Notes on a minibinder for thioredoxin-dependent peroxiredoxin

The target was thioredoxin-dependent peroxiredoxin, possibly a single domain of it. Peroxiredoxins are enzymes that break down peroxides using a reactive cysteine.

Target sequence: MIYFYPRDFTPGCTTEADEFSKDYNKFKKAGIEIVGISKDDVDSHRKFCDKMKIPYILLSDIDTEVSKKFGIWGKKKFMGREFMGIIRSTFLVNEKGKIFKVYPKVKPAGHSKEVLEAYANV

The binder was an 89-residue minibinder, and work began from this design.

Starting sequence: GAKSRRFLVLELEYNGRLIIAAAHLTGDTATIAIMLSKPLTERELRRLARKAVRAVKRKVPKPSKIRRFRIIFIYAMSVSIINFRYKPR

Computed backbone of the complex, before any changes:
Amino acid sequence: MIYFYPRDFTPGCTTEADEFSKDYNKFKKAGIEIVGISKDDVDSHRKFCDKMKIPYILLSDIDTEVSKKFGIWGKKKFMGREFMGIIRSTFLVNEKGKIFKVYPKVKPAGHSKEVLEAYANV
Amino acid sequence: GAKSRRFLVLELEYNGRLIIAAAHLTGDTATIAIMLSKPLTERELRRLARKAVRAVKRKVPKPSKIRRFRIIFIYAMSVSIINFRYKPR
Repeated sequence: MIYFYPRDFTPGCTTEADEFSKDYNKFKKAGIEIVGISKDDVDSHRKFCDKMKIPYILLSDIDTEVSKKFGIWGKKKFMGREFMGIIRSTFLVNEKGKIFKVYPKVKPAGHSKEVLEAYANV
Repeated sequence: GAKSRRFLVLELEYNGRLIIAAAHLTGDTATIAIMLSKPLTERELRRLARKAVRAVKRKVPKPSKIRRFRIIFIYAMSVSIINFRYKPR
């Protein structure tokens, strides 16, 4: 599975990473690889992995080209200001590399179990 | 074990371009993920995968303990997976 998140060390991204990390043994037993993507640099990802004990890969989409091609680079608001950013999303990929389910706007809490259920129903 | 988690950053050169990749070691398996800016042929993917394997081997103290490499390529809405398996020496 591939998931996109806005930024390292934020509350929503921390919750999402914590739940995936707690469930990681279930993902591994099911043969599911987890890859997280944000626009943070590799040094930030290394620090985030170390702090959160993240057991899976984080990739740095600094120029946002992958996020744009996945269609989840979009308009966001914060404190009345508009800006472009990564929309929290998840793409489920089968063993042949085909995307079979998309969560285009994810709520972090409970999402890890939601993904595990989706793979179990395939 | 459980404290052997390693997050590695790889710098790979391909056709005069620098590609930043990430690797994760768990047990005897190394997983490498690479984001591509353009589509590559199967032959090109395998060549880049071999470069990634060599880069991991140079960064670890005991490369012979890695029995499996899984290389995941991400391009747009497509994912390609290449696996290498090695017998113990």

Every structure and every effect on binding described here was computed; nothing was measured at the bench.

The starting design met the target mainly through its strands. On strand 1, Phe7 lay against target Arg46 and Cys49, and Val9 against target Val42, all on one helix. On strand 2, His24 reached target Pro55, Tyr56 and Ile57, with a side-chain hydrogen bond to the backbone of Pro55. On strand 3, Ala33 and Met35 faced a mostly apolar patch that included target Ile37, Ile57, Leu59 and Val66. On strand 4, Arg70 paired with target Glu33, while Ile74 sat against target Ile2 and Phe70. Met77, in the loop that follows, touched target Phe70, Phe91 and Ile99. Each round below swapped a few binder residues and was compared with the parent sequence, meaning the best design up to that point.

Round 1 combined p.Ile32Gln, p.Met35Asn and p.Tyr75Trp. Within the binder, this triple change was predicted to decrease affinity for the target, and the starting design stayed as parent. Met35 had been in contact with target Ile37, Leu59, Ser60, Asp61 and Val66; Ile32 had only grazed Ile57, and Tyr75 had rested on Lys69. The model gave no reliable placement for the variant, so there were no new contacts to read. A polar asparagine probably suits that largely apolar patch less well than methionine, but the three swaps were not separated.

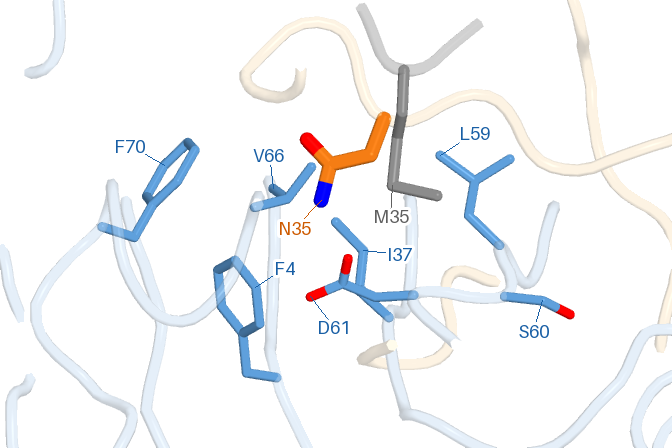
Close-up of p.Met35Asn laid onto the earlier design's pose, with the old side chain in gray, the new one in orange, and target residues including Ile37, Leu59, Asp61 and Val66 in blue. The close-ups each come from a single predicted structure, whose polar contacts are dashed; the text goes by what most predictions agree on, which may be fewer bonds.

Round 2 paired p.His24Arg with p.Thr31Val. In this variant, recognition of the target was predicted to be improved over the parent sequence, and both swaps were carried forward. His24 had made one side-chain hydrogen bond to the backbone of target Pro55. Arg24 bonded to the backbone of both Ile54 and Pro55 and kept its contacts with Pro55, Tyr56 and Ile57. On strand 3, Val31 kept Thr31's contact with target Ile57 and added one with Glu33. The longer, hydrogen-bonding arginine may have helped by reaching more of the backbone, though the valine could share the credit.

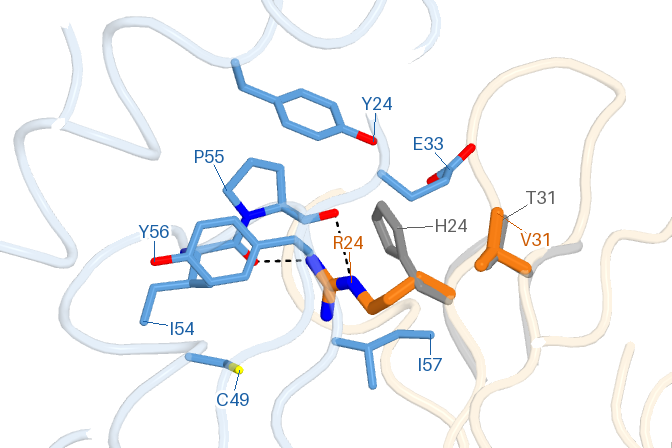
Close-up of p.His24Arg and p.Thr31Val beside target Glu33, Ile54, Pro55, Tyr56 and Ile57.

Round 3 tried p.Ile32Ala with p.Ile74Phe. Under this pair, predicted affinity for the target went down, and the parent sequence was kept. Ile32 had only brushed target Ile57, while Ile74 on strand 4 had been seated against Ile2 and Phe70. The variant could not be placed with confidence. Phenylalanine is bulkier than isoleucine and may have been hard to fit there, but the alanine swap could equally have contributed.

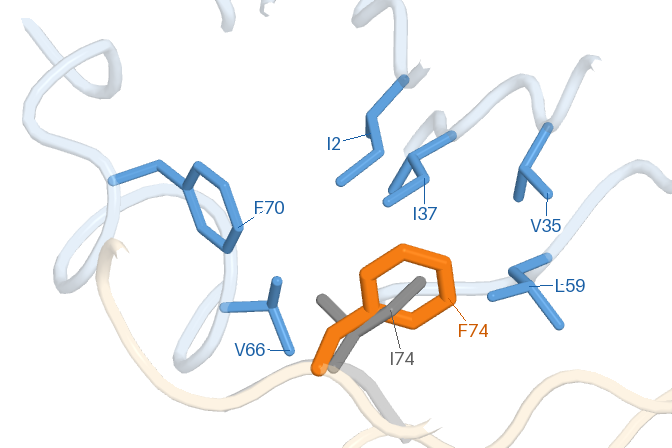
Close-up of p.Ile74Phe beside target Ile2, Val35 and Phe70.

Round 4 brought together p.Ala23Gly, p.Met35Leu and p.Ser37Lys. The trio in the binder was expected to raise affinity for the target, and it became the new parent sequence. Residue 23 touched target Ile57 only lightly before and after. Leu35 kept Met35's contacts with target Ile37, Leu59, Asp61 and Val66, giving up only Ser60. In the loop after strand 3, Ser37 had used its backbone to hydrogen-bond with Lys69; Lys37 instead formed salt bridges with target Asp61 and Asp63. Placing a positive charge beside two negative ones is a likely source of the gain, though not a proven one.

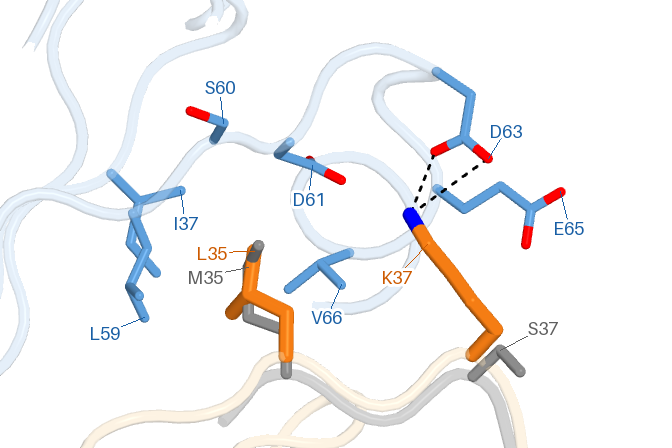
Close-up of p.Met35Leu and p.Ser37Lys beside target Ile37, Leu59, Asp61, Asp63 and Val66.

Round 5 joined p.Ser4Asp, p.Arg24Met and p.Leu35Tyr. Within the binder, the combined change was predicted to decrease affinity for the target by a large margin, and it was dropped. Residue 4 had no lasting target contact in either version. Arg24 had bonded to the backbone of target Ile54 and Tyr56 and covered Pro55, Tyr56 and Ile57; Met24 kept only Pro55. Leu35 had touched four target residues, and Tyr35 kept only Val66. Tyr75 also came away from Lys69. Methionine's side chain cannot replace arginine's hydrogen bonds, which may explain part of the loss, alongside the poorer contacts at position 35.

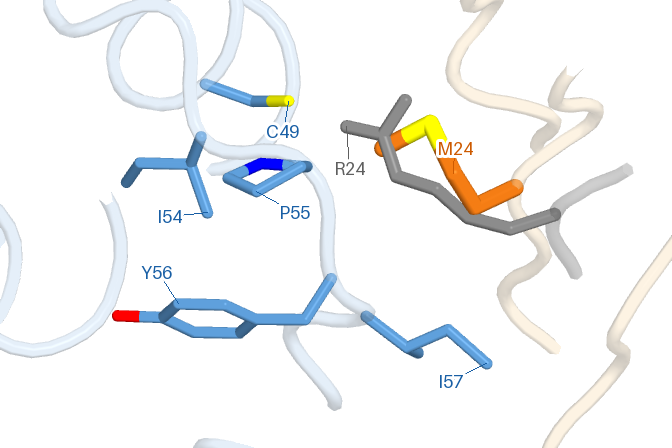
Close-up of p.Arg24Met beside target Ile54, Pro55, Tyr56 and Ile57.

Round 6 tested p.Ile20Leu, p.Arg24Tyr and p.Val79Leu. In this variant, recognition of the target was predicted to be far poorer than in the parent sequence, which was retained. Ile20 had just grazed target Val42, Arg24 had held the Ile54 to Ile57 stretch, and Val79 on strand 5 had sat against Val93 and Gly97. No trustworthy pose emerged. Tyrosine lacks arginine's positive charge and its several hydrogen-bonding groups, so it may be a weak substitute at position 24, but the data cannot single it out.

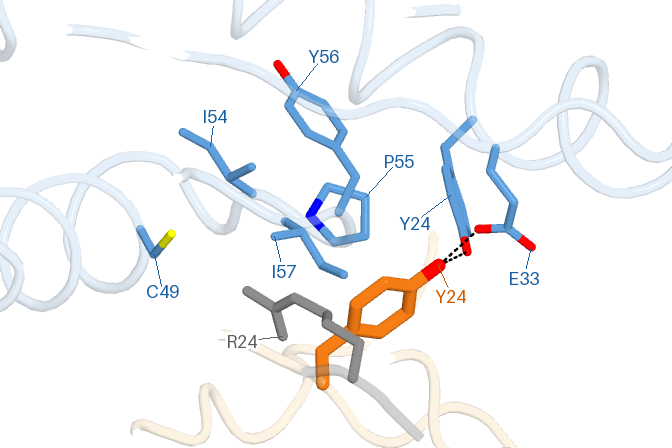
Close-up of p.Arg24Tyr beside target Tyr24, Glu33, Ile54, Pro55 and Tyr56.

Round 7 put p.Thr26Ser, p.Leu35Met and p.Tyr75Pro together. Under this set, predicted affinity for the target went down, and none of it was kept. Thr26 had rested on target Lys28, and Ser26 hydrogen-bonded to it. Met35 held every contact of Leu35 and regained Ser60. Pro75 lost Tyr75's contact with Lys69 and only skimmed Phe70. Nearby, Met77 lost Phe70, Phe91 and Ile99, although Ile74 gained Val35 and Val79 gained a backbone-to-backbone hydrogen bond with Gly97. The losses around Met77 may have outweighed these gains; which swap caused them is unclear.

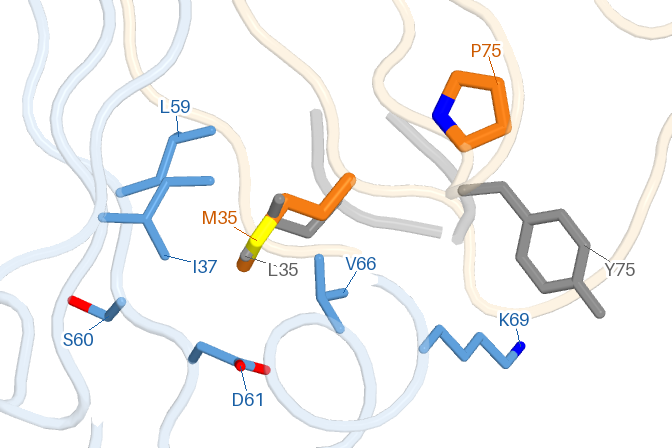
Close-up of p.Leu35Met and p.Tyr75Pro beside target Ile37, Leu59, Ser60, Val66 and Lys69.

Round 8 coupled p.Thr26Gln with p.Met77Val. The pair in the binder was expected to lower affinity for the target, so the parent sequence stood. Gln26 gave up Thr26's contact with target Lys28 for faint touches on Tyr24 and Pro55. Val77 kept Phe70 but lost Met77's contacts with Phe91 and Ile99. Contact was thinner at both positions, and the result cannot be assigned to either one.

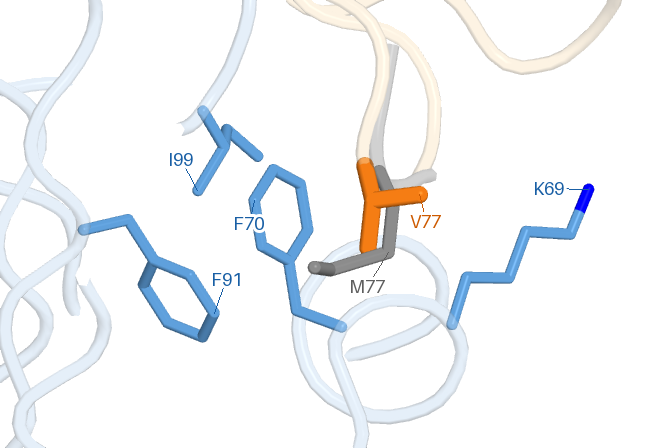
Close-up of p.Met77Val beside target Phe70, Phe91 and Ile99.

Round 9 paired p.Phe7Arg with p.Thr26His. Within the binder, this double change was predicted to increase affinity for the target, and both swaps entered the parent sequence. Phe7 had touched target Arg46, Cys49 and Leu58; Arg7 kept the first two. His26 replaced Thr26's contact with Lys28 by resting on Tyr24, hydrogen-bonding to it, and bonding through its side chain to the backbone of Pro55. Arg5 also gained a hydrogen bond to Asn25. Histidine is both aromatic and polar, which plausibly suits this spot. The contacts give no clear reason for Arg7 to help, since it lies beside a target residue of like charge.

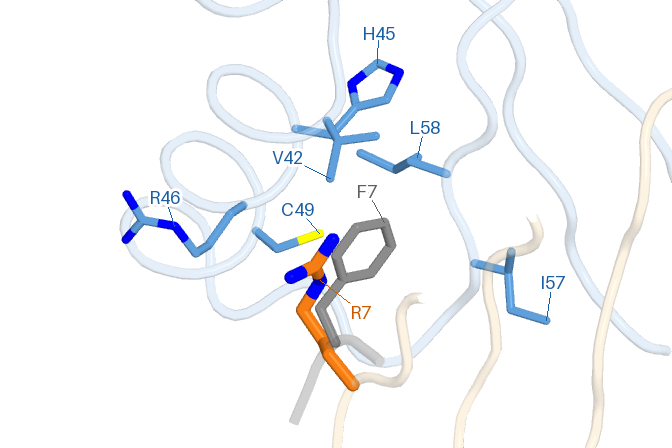
Close-up of p.Phe7Arg beside target Val42, Arg46, Cys49 and Leu58.

Round 10 tried p.Arg7His and p.Ile72Val. In this variant, recognition of the target was predicted to be poorer than in the parent sequence, and the swaps were discarded. His7 kept target Cys49 but not Arg46. On strand 4, Ile72 had lain against Glu33, and the smaller Val72 made no lasting contact. Arg5 also lost its bond to Asn25. Shorter side chains at both positions may have cost reach, with the shares unknown.

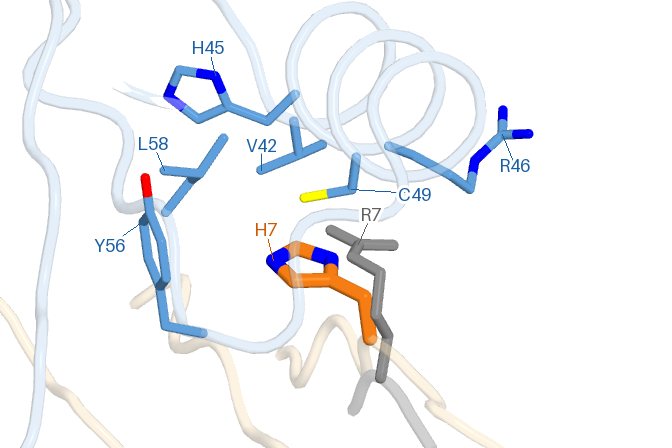
Close-up of p.Arg7His beside target Val42, Arg46 and Cys49.

Round 11 combined p.Val9Thr with p.Ile72Leu. Under this pair, predicted affinity for the target held about steady, and the parent sequence was unchanged. Thr9 still met target Val42, while Leu72 only lightly touched Glu33 and Val35. Arg24 shifted: it gained a hydrogen bond to Tyr24 and a salt bridge with Glu33, but lost its bond to the Ile54 backbone and its contact with Pro55. Arg7 left Arg46, and Val79 gained a backbone-to-backbone bond with Gly97. Gains and losses may simply have offset each other.

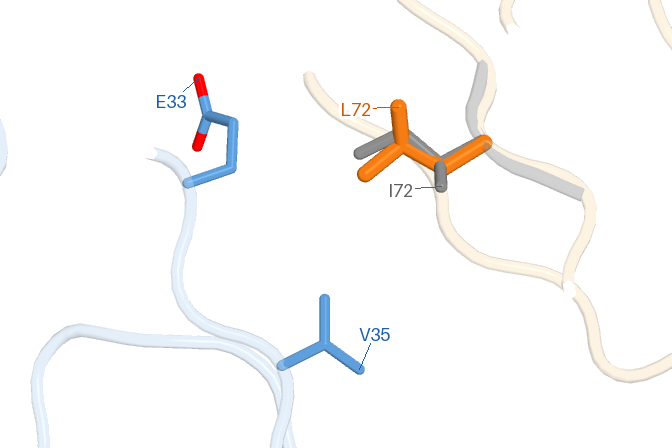
Close-up of p.Ile72Leu beside target Glu33 and Val35.

Round 12 united p.Ile20Val, p.Ala33Leu and p.Lys37Phe. The trio in the binder was expected to lower affinity for the target severely, and it was rejected. Ile20 had barely met target Val42, Ala33 had fitted against Val35, Ile57 and Leu59, and Lys37 had bridged Asp61 and Asp63. The model could not settle on a pose. Phenylalanine carries no charge to pair with those aspartates, and leucine is much larger than alanine; either could have contributed.

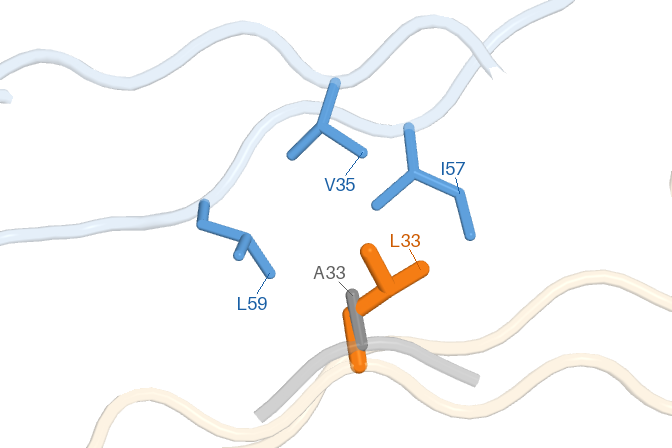
Close-up of p.Ala33Leu beside target Val35, Ile57 and Leu59.

Round 13 joined p.Lys37Arg and p.Val79Leu. Within the binder, this double change was predicted not to alter affinity for the target appreciably, and the parent sequence stayed in place. Arg37 kept both salt bridges, to target Asp61 and Asp63, and added contacts with Glu65 and Val66. Leu79 kept Val93 and exchanged Gly97 for Ile2. Arginine and lysine carry the same positive charge, which fits the similar result.

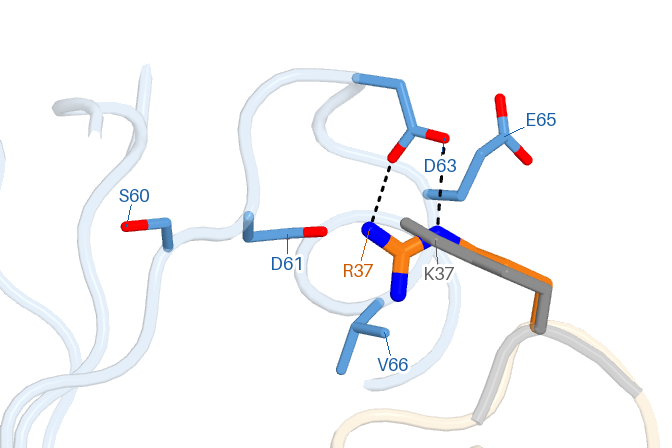
Close-up of p.Lys37Arg beside target Asp61, Asp63, Glu65 and Val66.

Round 14 tested p.Leu36Phe with p.Ile81Tyr. In this variant, recognition of the target was predicted to be about equal to that of the parent sequence, so neither swap was adopted. Residue 36 only grazed target Val66 in both versions. On strand 5, Ile81 had lightly touched Asn94, Glu95 and Gly97; Tyr81 hydrogen-bonded to the backbone of Asn94 and sat more firmly against the other two. Arg5 lost its bond to Asn25, which may have cancelled some of that gain.

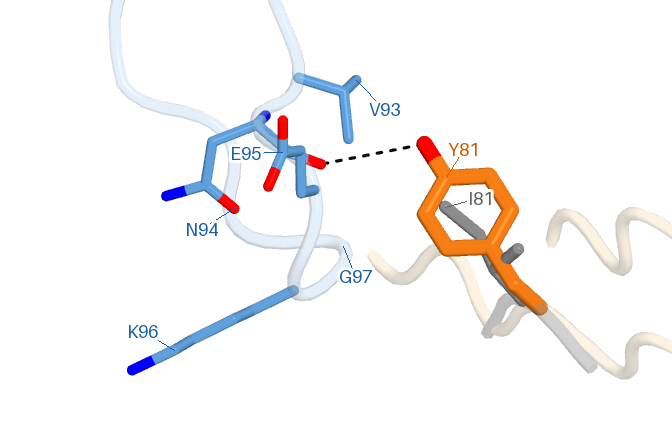
Close-up of p.Ile81Tyr beside target Asn94, Glu95 and Gly97.

Round 15 brought in p.Glu11Arg, p.Lys65Glu and p.Met77Thr. Under this set, predicted affinity for the target went up, and all three swaps were carried forward. Residues 11 and 65 had no lasting target contact before or after. Thr77 kept Phe70 but lost Met77's contacts with Phe91 and Ile99, the same remaining contact seen with Val77. His26 gained Pro55, while Arg5 lost Asn25. These contacts do not explain the improvement.

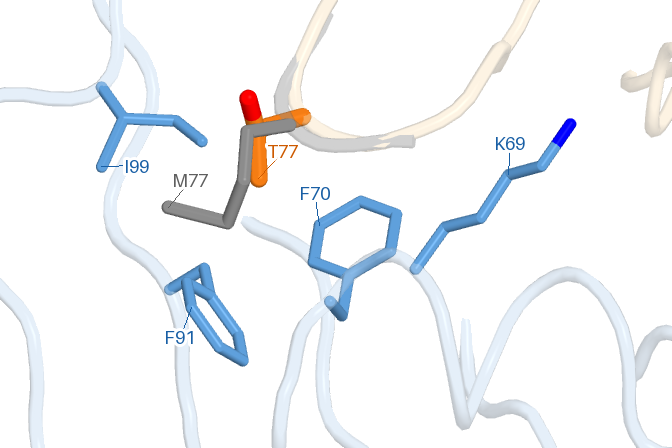
Close-up of p.Met77Thr beside target Phe70, Phe91 and Ile99.

Round 16 paired p.Arg5Gly with p.Ala22Met. The pair in the binder was expected to raise affinity for the target, and it became the parent sequence. Residue 5 had no lasting contact in either version. On strand 2, Ala22 had only skimmed target Ile57, Leu58 and Leu59, whereas Met22 settled against Val42 and Leu59. Arg7 lost Cys49. The longer apolar side chain probably helped by covering apolar target surface, though the glycine swap was not tested apart from it.

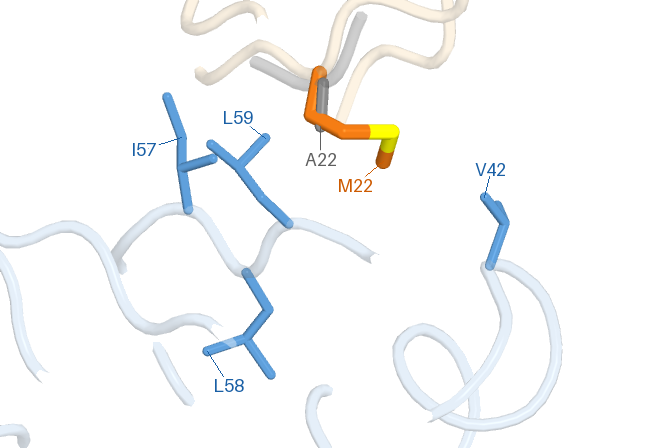
Close-up of p.Ala22Met beside target Val42, Ile57, Leu58 and Leu59.

Round 17 combined p.Ala30Val, p.Tyr75Ala and p.Ser78Glu. Within the binder, the triple change was predicted to decrease affinity for the target, and the parent sequence was kept. Residues 30 and 78 made no lasting contact before or after. Tyr75 had touched target Lys69 lightly, and Ala75 did not. Ala33 gained Val35, and Lys37 gained a hydrogen bond from its backbone to Lys69, yet the prediction still fell. Losing the tyrosine may matter, but the contacts alone do not settle it.

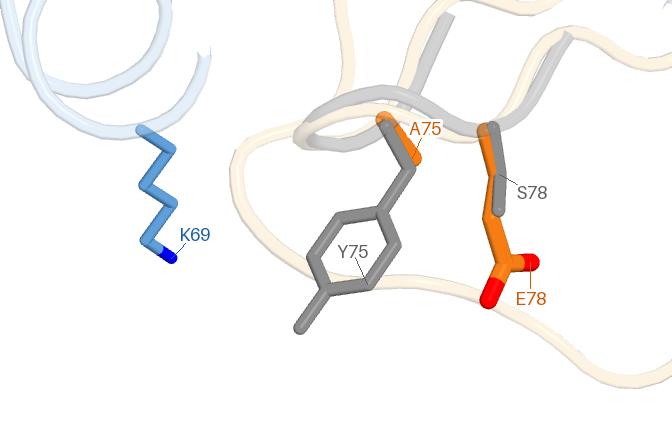
Close-up of p.Tyr75Ala and p.Ser78Glu beside target Lys69.

Round 18 tried p.Arg24Val with p.Ala33Leu. In this variant, recognition of the target was predicted to be far poorer than in the parent sequence, and both swaps were refused. Arg24 had bonded to the backbone of target Ile54 and Tyr56 and covered Pro55, Tyr56 and Ile57; Ala33 had fitted against Ile57 and Leu59. No dependable pose was found. Valine's side chain cannot form hydrogen bonds, a plausible part of the loss, with the larger Leu33 as another candidate.

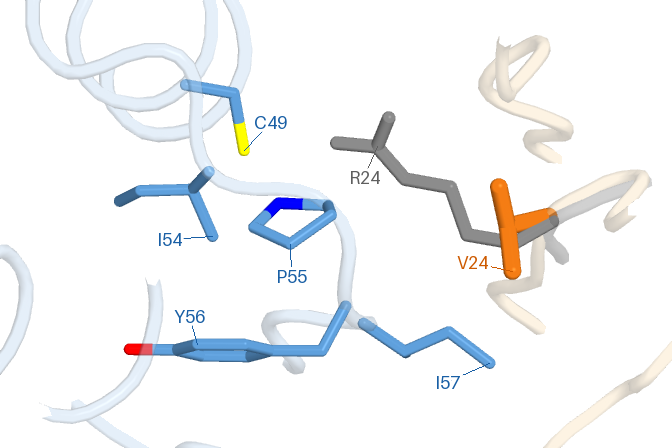
Close-up of p.Arg24Val laid onto the earlier design's pose, beside target Ile54, Pro55, Tyr56 and Ile57.

The best design overall was therefore the parent sequence set in round 16, predicted to bind far better than the starting design.

Final sequence: GAKSGRRLVLRLEYNGRLIIAMGRLHGDTAVIAILLKKPLTERELRRLARKAVRAVKRKVPKPSEIRRFRIIFIYATSVSIINFRYKPR

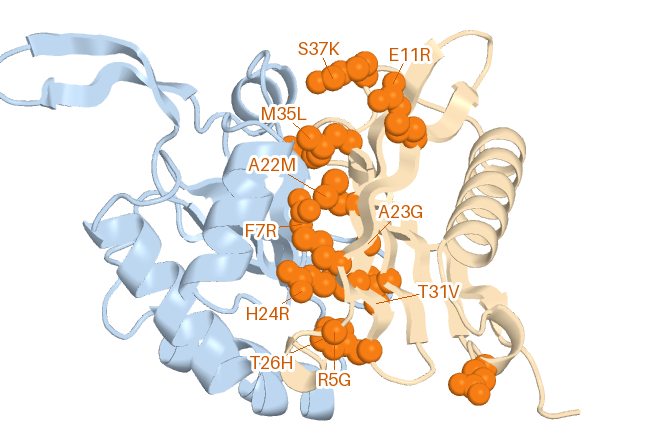
The whole final complex, with the target in pale blue, the binder in pale orange, and the side chains that differ from the start as orange spheres.

Taken together, the predictions favor a binder that matches three kinds of surface on this target. Along target Ile54 to Ile57, they favor arginine at position 24, hydrogen-bonding to the backbone; methionine, tyrosine and valine there all came with large losses, though always alongside other swaps. Next to it, histidine at 26 is favored for reaching Tyr24 and Pro55, while serine and glutamine appeared in weaker designs.

The apolar patch around target Ile37, Leu59 and Val66 calls for a compact apolar side chain at 35. Leucine was carried forward, methionine made similar contacts, and asparagine and tyrosine appeared in poorer designs. Position 33 is best left as alanine, since both designs with leucine there fell far behind, and methionine at 22 is a promising way to cover Val42 and Leu59.

Opposite target Asp61 and Asp63, position 37 wants a positive charge: lysine and arginine were both tolerated, while phenylalanine came with a large loss. Arg70 kept its salt bridge with Glu33 in the final design and was never varied.

Elsewhere the advice is looser. Arginine at 7 was favored over histidine, but without a clear reason. Tyrosine at 75 is worth keeping, as tryptophan, proline and alanine all appeared in losing combinations. At 77, threonine was carried forward and valine was not, despite the same remaining contact, so counting contacts there would mislead. Leucine at 79 appeared once in a large loss and once in a near tie, so it should not be blamed by itself. Above all, the predictions advise against giving up the hydrogen bonds at 24 or the charge at 37, and against adding bulk at 33.